# Mutations in a minibinder against SoxS

The target was the regulatory protein SoxS from Gimesia aquarii.

Target sequence: MDNIASGKSEEAEDEALTHLDAVWFRLADATEDQSLPRDSLSRACAYLAFHFHEPIRLPELSHEIAGCSPGHLARLFREELELSFSDYLIELRMQKGASLLQHSNRSIREIGARVGYADPSRFATHFRRRFGLSPSEFRSRLVKVPKRPG

Starting binder sequence: MLRELFEELFRAFAIVIRPRSRSREELEEAFEALRRAHEEIREEAERLRRRGESGLSEEGEEFIENLPVDIELHYRIFERQVEREER

Predicted structure:
Amino acid sequence: MDNIASGKSEEAEDEALTHLDAVWFRLADATEDQSLPRDSLSRACAYLAFHFHEPIRLPELSHEIAGCSPGHLARLFREELELSFSDYLIELRMQKGASLLQHSNRSIREIGARVGYADPSRFATHFRRRFGLSPSEFRSRLVKVPKRPG
Amino acid sequence: MLRELFEELFRAFAIVIRPRSRSREELEEAFEALRRAHEEIREEAERLRRRGESGLSEEGEEFIENLPVDIELHYRIFERQVEREER
Repeated sequence: MDNIASGKSEEAEDEALTHLDAVWFRLADATEDQSLPRDSLSRACAYLAFHFHEPIRLPELSHEIAGCSPGHLARLFREELELSFSDYLIELRMQKGASLLQHSNRSIREIGARVGYADPSRFATHFRRRFGLSPSEFRSRLVKVPKRPG
Repeated sequence: MLRELFEELFRAFAIVIRPRSRSREELEEAFEALRRAHEEIREEAERLRRRGESGLSEEGEEFIENLPVDIELHYRIFERQVEREER
């Protein structure tokens, strides 16, 4: 029993994603003759910018997105960005989480989930390691700085 | 209009992701272009929203709202590499 009619939002979402992928591949083609490992890194990072909240493993990212071996992609992360893939993804997620804390009223648990952490305590542990404050403390500092009348 | 702005965005993005083969001047120009394209996309998306139109999916809207995070992450990587080379 299908109670869900195909929605306009589903079609728009698919078209938007396809459009962005097509633009990205055209830019990669503009550097044609470049089957160099560096093109693989650009594809990987662009994909992560869209999909950071999903569970992502290096082998699948390498083969399905970057078009290279996992060992090669790992080398590109270390050589160009001086970060492992794992640390890059954690750093990206931590920064996205900090942004959500600043710009929304979502709960800490919801923010963690939105950036790829199903376990709120793990989100909090990584966040404190990165920023020196728990997510709650980070958000509270923003509230504790009231406007000053001139 | 969004299509052309995204082309500008991704062109600049590809440069900042591969810093080892670029001059400092090229990277600084690319970061400036990236920030400009991002702001123009935000403005265009807001204009479309006010007219009751949407050119972006929900995922696309979240991407644009949070893209400054990606830009800043790569800018800090660039700055760290420049600082190390100057020493």

All structures and outcomes here were predicted by computation, and none was measured.

1. Asp70Leu raised predicted affinity over the starting binder, the first template. In binder helix 3, Asp70 had lain against target Ala49 and formed a salt bridge with Lys96. Leucine gave up the bridge, kept Ala49 and reached Leu92, suggesting that this site suited a nonpolar side chain. The binder also moved, and its Asn66 side chain hydrogen-bonded to target Lys96. This mutant became the template.

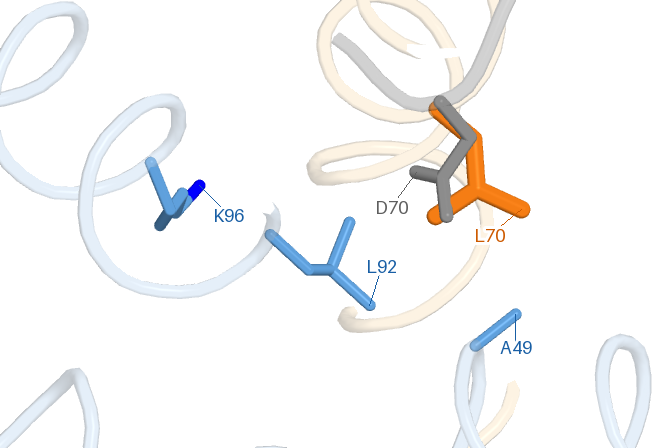
Asp70Leu with target Ala49, Leu92 and Lys96, showing the old side chain in gray, the new one in orange and target residues in blue. In every panel, a dashed line is a polar contact in that particular model; the text goes by what most predictions agree on, which may be fewer bonds.

2. Between the template and the Glu53His mutant, neither was predicted to bind better. Glu53, in a binder loop, had no lasting contact with the target, and histidine only grazed target Asp14. The position probably lay too far out to matter, and the template was kept.

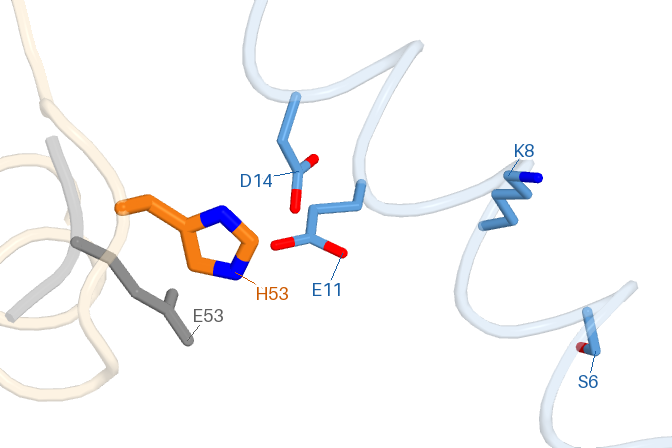
Glu53His with target Lys8, Glu11 and Asp14.

3. The short version for Arg3Val was that binding likely did not change. In binder helix 1, Arg3 had rested against target His19 but near the like charge of Arg26. Valine lost both and only brushed Ala16, so lost packing may have offset the relief from repulsion. Arg3 stayed.

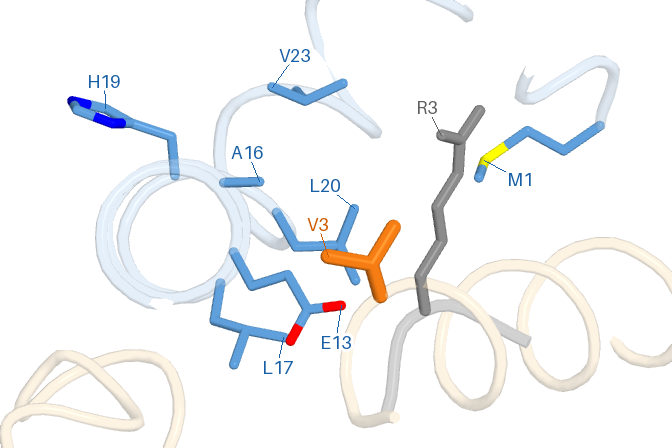
Arg3Val with target Ala16, His19 and Leu20.

4. Judged against the template, the Leu9Phe/Ser54Pro/Phe63Tyr mutant had a far firmer predicted hold. Binder positions 9, in helix 1, and 54, in a loop, made no regular target contact before or after. In helix 3, Phe63 had met target Ala49 and Phe50, whereas tyrosine met Leu20, Trp24 and Phe50, a greasy surface suited to a ring. Binder Phe10 gained target Ala46, while binder Leu70 lost Leu92. No single mutation could be credited, and all three entered the template.

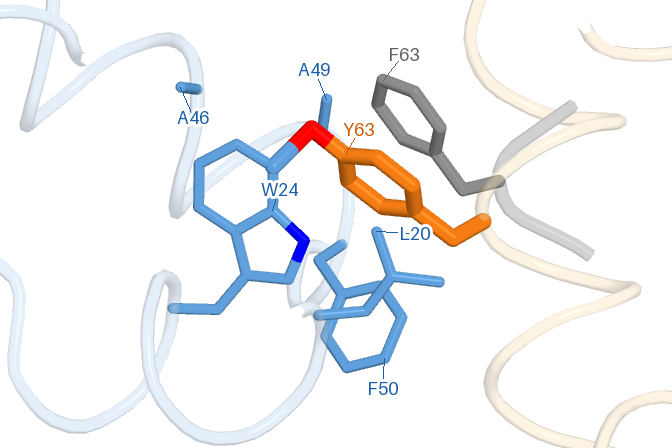
Phe63Tyr with target Leu20, Trp24, Ala49 and Phe50.

5. Ile17Thr increased the binder's computed affinity. In helix 1, isoleucine had touched target Leu41, Ser42 and Cys45, and threonine let go of Cys45. Nearby, binder Pro19 settled against target Glu80, and the backbone of binder Arg20 hydrogen-bonded to that glutamate. A smaller side chain may have let the adjoining loop sit closer. Thr17 was carried forward.

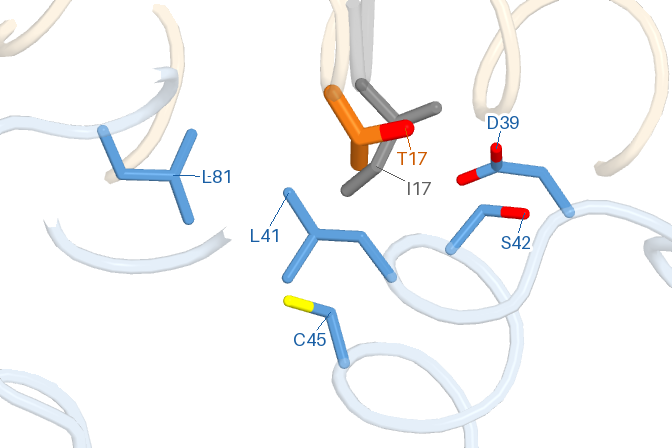
Ile17Thr with target Leu41, Ser42 and Cys45.

6. Of the template and the His74Leu mutant, the template was predicted to be much the better binder. In helix 3, His74 had nestled against target Leu81 and Tyr88 and hydrogen-bonded to the tyrosine. Leucine could not make that bond and scarcely reached either residue, and the binder shifted. The site seemed to need histidine's combination of shape and polarity, so His74 stayed.

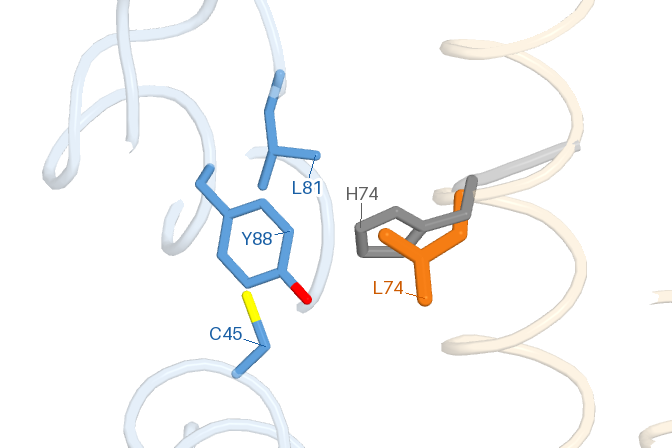
His74Leu with target Cys45, Leu81 and Tyr88.

7. For Pro19Asp/Glu62Arg/Arg80Met, the likely result was worse binding. In helix 3, Arg62 lost the salt bridge that Glu62 had made with target Arg114, and Met80 lost the faint contacts of Arg80. In the loop, Asp19 left target Glu80, which also lost its bonds to binder Arg18 and Arg20. The mutations at 19 and 62 each replaced a partner of a charged target residue with a like charge, a plausible cause, though neither was tested alone. The template stood.

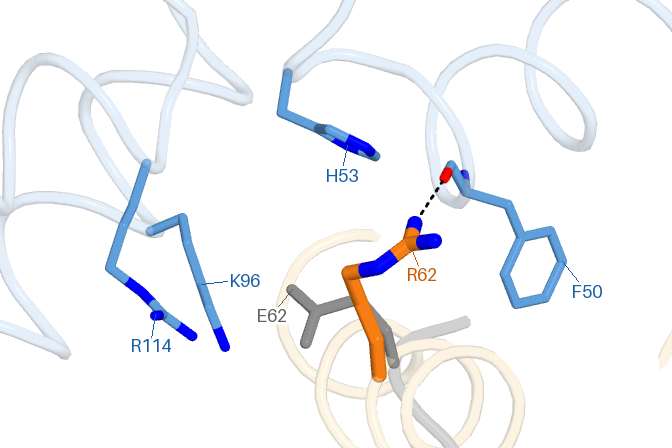
Glu62Arg with target Phe50, Lys96 and Arg114.

8. The modelled grip of the Arg84Lys mutant was neither firmer nor looser than the template's. Both side chains formed a salt bridge from binder helix 3 to target Glu82, so either positive residue appeared to serve. Arg84 was retained.

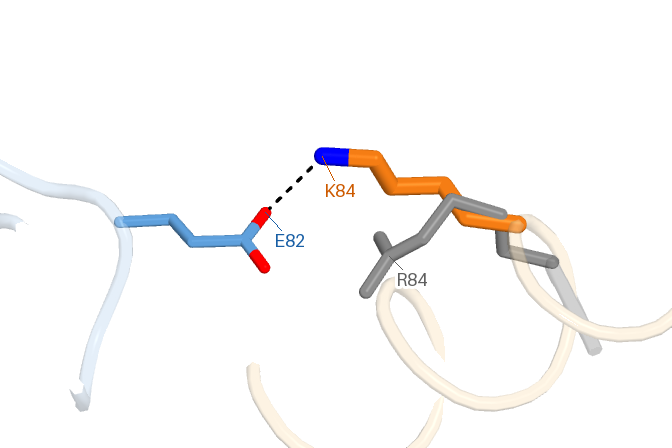
Arg84Lys with target Glu82.

9. Arg80Met on its own left predicted affinity unchanged. Binder Arg80 had only skimmed target Leu81, Glu82 and Leu83, and methionine made no lasting contact. This pointed to the mutations at 19 or 62 as the source of the loss in mutant 7. The template kept its arginine.

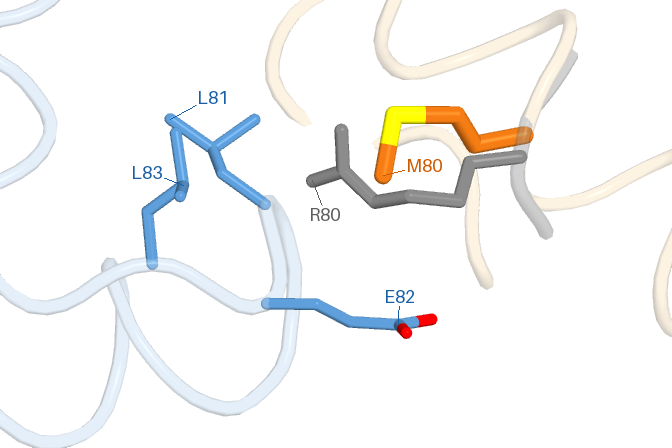
Arg80Met with target Leu81, Glu82 and Leu83.

10. Neither the Thr17Val mutant nor the template emerged as the stronger predicted binder. Valine has nearly the shape of threonine without the hydroxyl, and it met the same target residues, Leu41 and Ser42. The earlier gain over isoleucine therefore probably reflected size more than polarity. Thr17 remained.

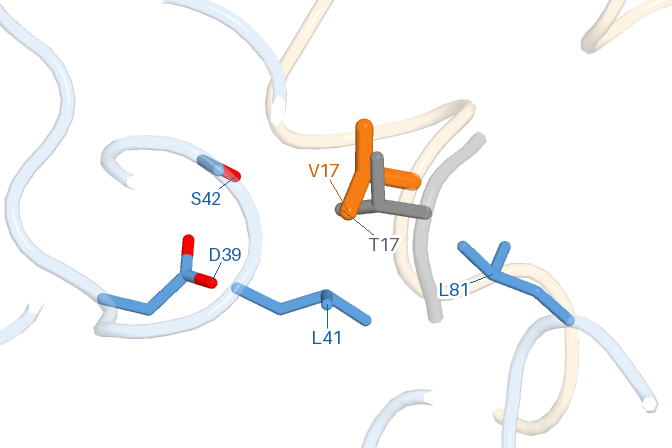
Thr17Val with target Leu41 and Ser42.

11. In short, Tyr63Phe/Ile64Leu/Val69Ile likely made no difference to binding. Within binder helix 3, Phe63 kept target Ala49 and Phe50 but lost Trp24 and a hydrogen bond to the Ala46 backbone, contacts that Tyr63 made in this template. Position 64 stayed off the interface, and Ile69 lay against target Gln95 and Lys96 as valine had. These conservative mutations seemed tolerated together, but none was adopted.

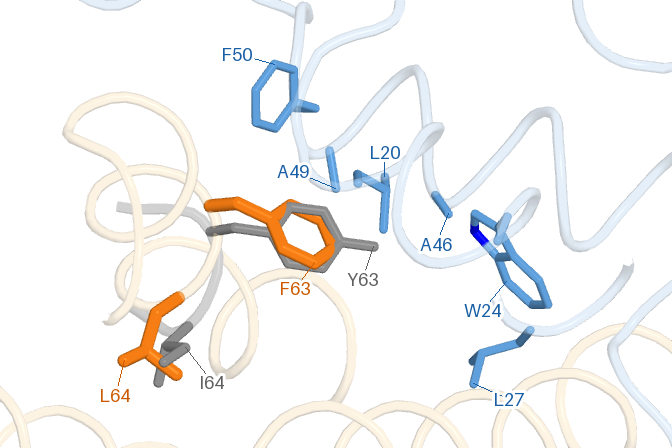
Tyr63Phe and Ile64Leu with target Trp24, Ala46, Ala49 and Phe50.

12. Compared with the template, the Glu53Asp mutant was expected to hold the target about as firmly. Neither acid in this binder loop engaged the target consistently, in keeping with the indifference to histidine in mutant 2. The template was unchanged.

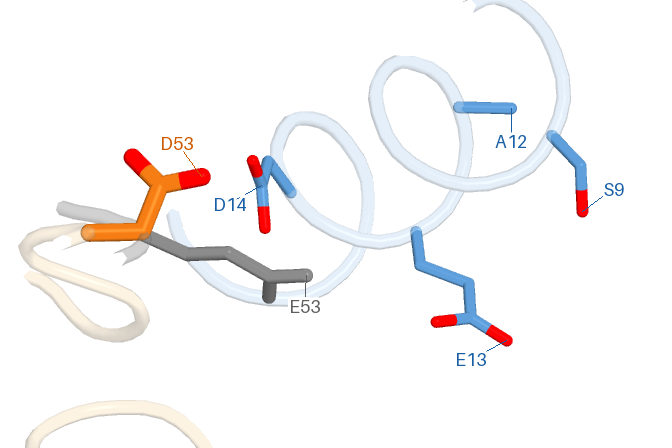
Glu53Asp with target Ala12, Glu13 and Asp14.

13. Tyr63Phe alone kept computed affinity where it was. The binder again lost target Trp24 and the bond to the Ala46 backbone, while the ring stayed against Ala49 and Phe50. The hydroxyl thus appeared dispensable here, which cautioned against crediting tyrosine for mutant 4. Phe9 or Pro54 might have contributed indirectly, but the contacts did not explain that large gain. Tyr63 stayed.

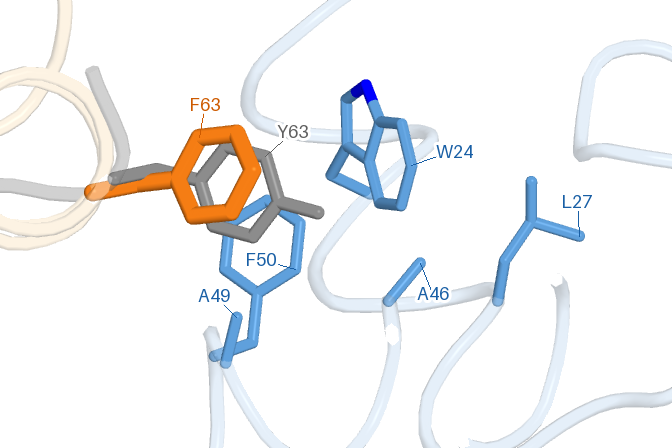
Tyr63Phe with target Trp24, Ala46, Ala49 and Phe50.

14. The predictions favored neither the template nor the Gln81Asn mutant. In binder helix 3, Gln81 had hydrogen-bonded to target Glu82 and the Glu80 backbone, whereas the shorter asparagine hardly reached Glu82. Binder Arg80 gained a salt bridge to Glu82, which may have compensated. Gln81 was kept.

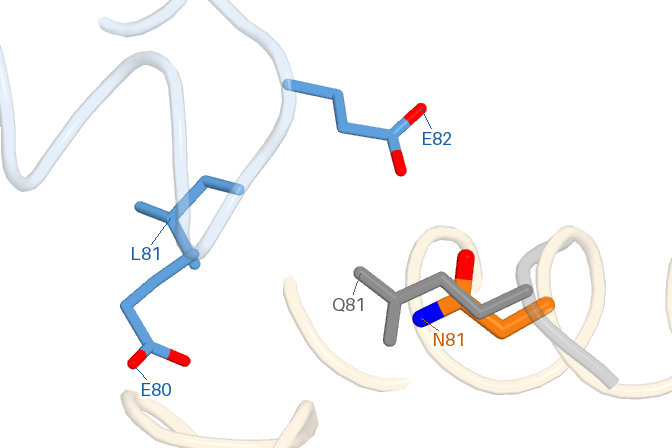
Gln81Asn with target Glu80, Leu81 and Glu82.

15. The upshot of Leu56Ile was likely no change in binding. From its binder loop, Leu56 had leaned on target Leu20, and isoleucine did not. That contact may have been minor, or offset by a new salt bridge between binder Arg3 and target Asp33. The template was retained.

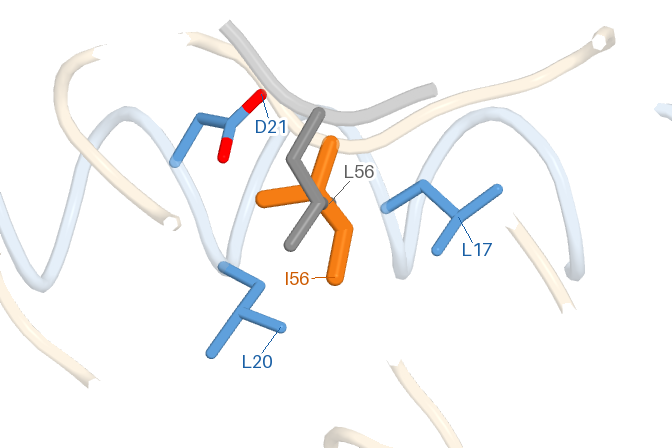
Leu56Ile with target Leu17, Leu20 and Asp21.

16. Against the template, the Leu56Thr/Gly60Tyr/His74Trp mutant had a far looser predicted hold. Binder Thr56 lost target Leu20, which Tyr60 now touched from helix 3, where glycine had only skirted Trp24. Trp74 kept target Leu81 and Tyr88, including the hydrogen bond, and added Cys45. However, the binder moved: its Phe10 lost target Pro37, and its Arg18 and Pro19 no longer rested on target Glu80. The added bulk may have displaced it, though no single mutation could be blamed. The template stood.

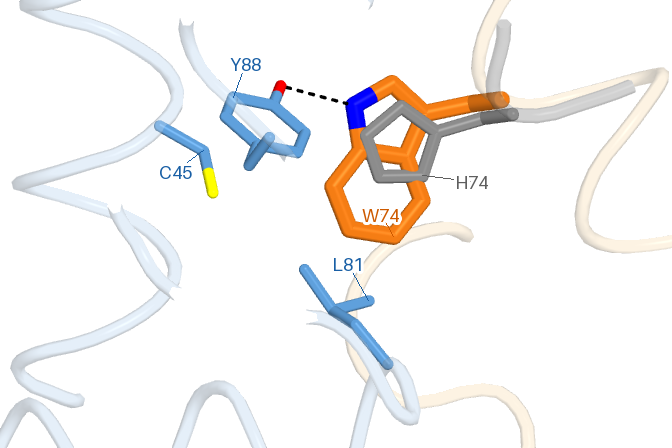
His74Trp with target Cys45, Leu81 and Tyr88.

The best design overall was mutant 5, carrying Leu9Phe/Ile17Thr/Ser54Pro/Phe63Tyr/Asp70Leu. It was predicted to bind far better than the starting binder, with a confidently modelled interface.

Final binder sequence: MLRELFEEFFRAFAIVTRPRSRSREELEEAFEALRRAHEEIREEAERLRRRGEPGLSEEGEEYIENLPVLIELHYRIFERQVEREER

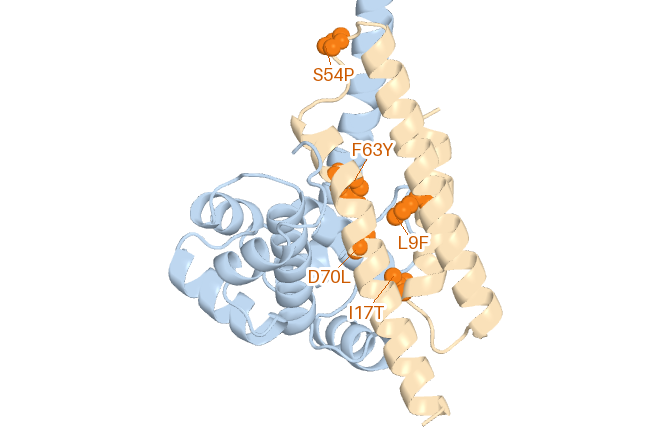
The final complex, with the target in pale blue, the binder in pale orange and the side chains that differ from the start as orange spheres.

The predictions favored a largely nonpolar interface carried by binder helices 1 and 3. At binder position 70, leucine was preferred to aspartate beside target Ala49. Position 63 accepted either aromatic ring tried against target Ala49 and Phe50, and position 17 favored a small branched residue, threonine or valine, against Leu41 and Ser42. Position 74 did best with histidine, hydrogen-bonded to target Tyr88. Binder Phe6, Phe10, Phe13, Leu73 and Ile77 supplied further packing but were never varied.

Around this core, the favored design matched the target's charges, with binder Glu62 facing Arg114, Arg18 and Arg20 facing Asp39, Glu79 and Glu80, and arginine or lysine at 84 facing Glu82. Binder positions 3, 53, 56, 80 and 81 tolerated the single mutations tried. The predictions argued against leucine at 74 and, less certainly because the mutations came in groups, against like-charge pairings at 19 and 62 or added bulk at 60 and 74.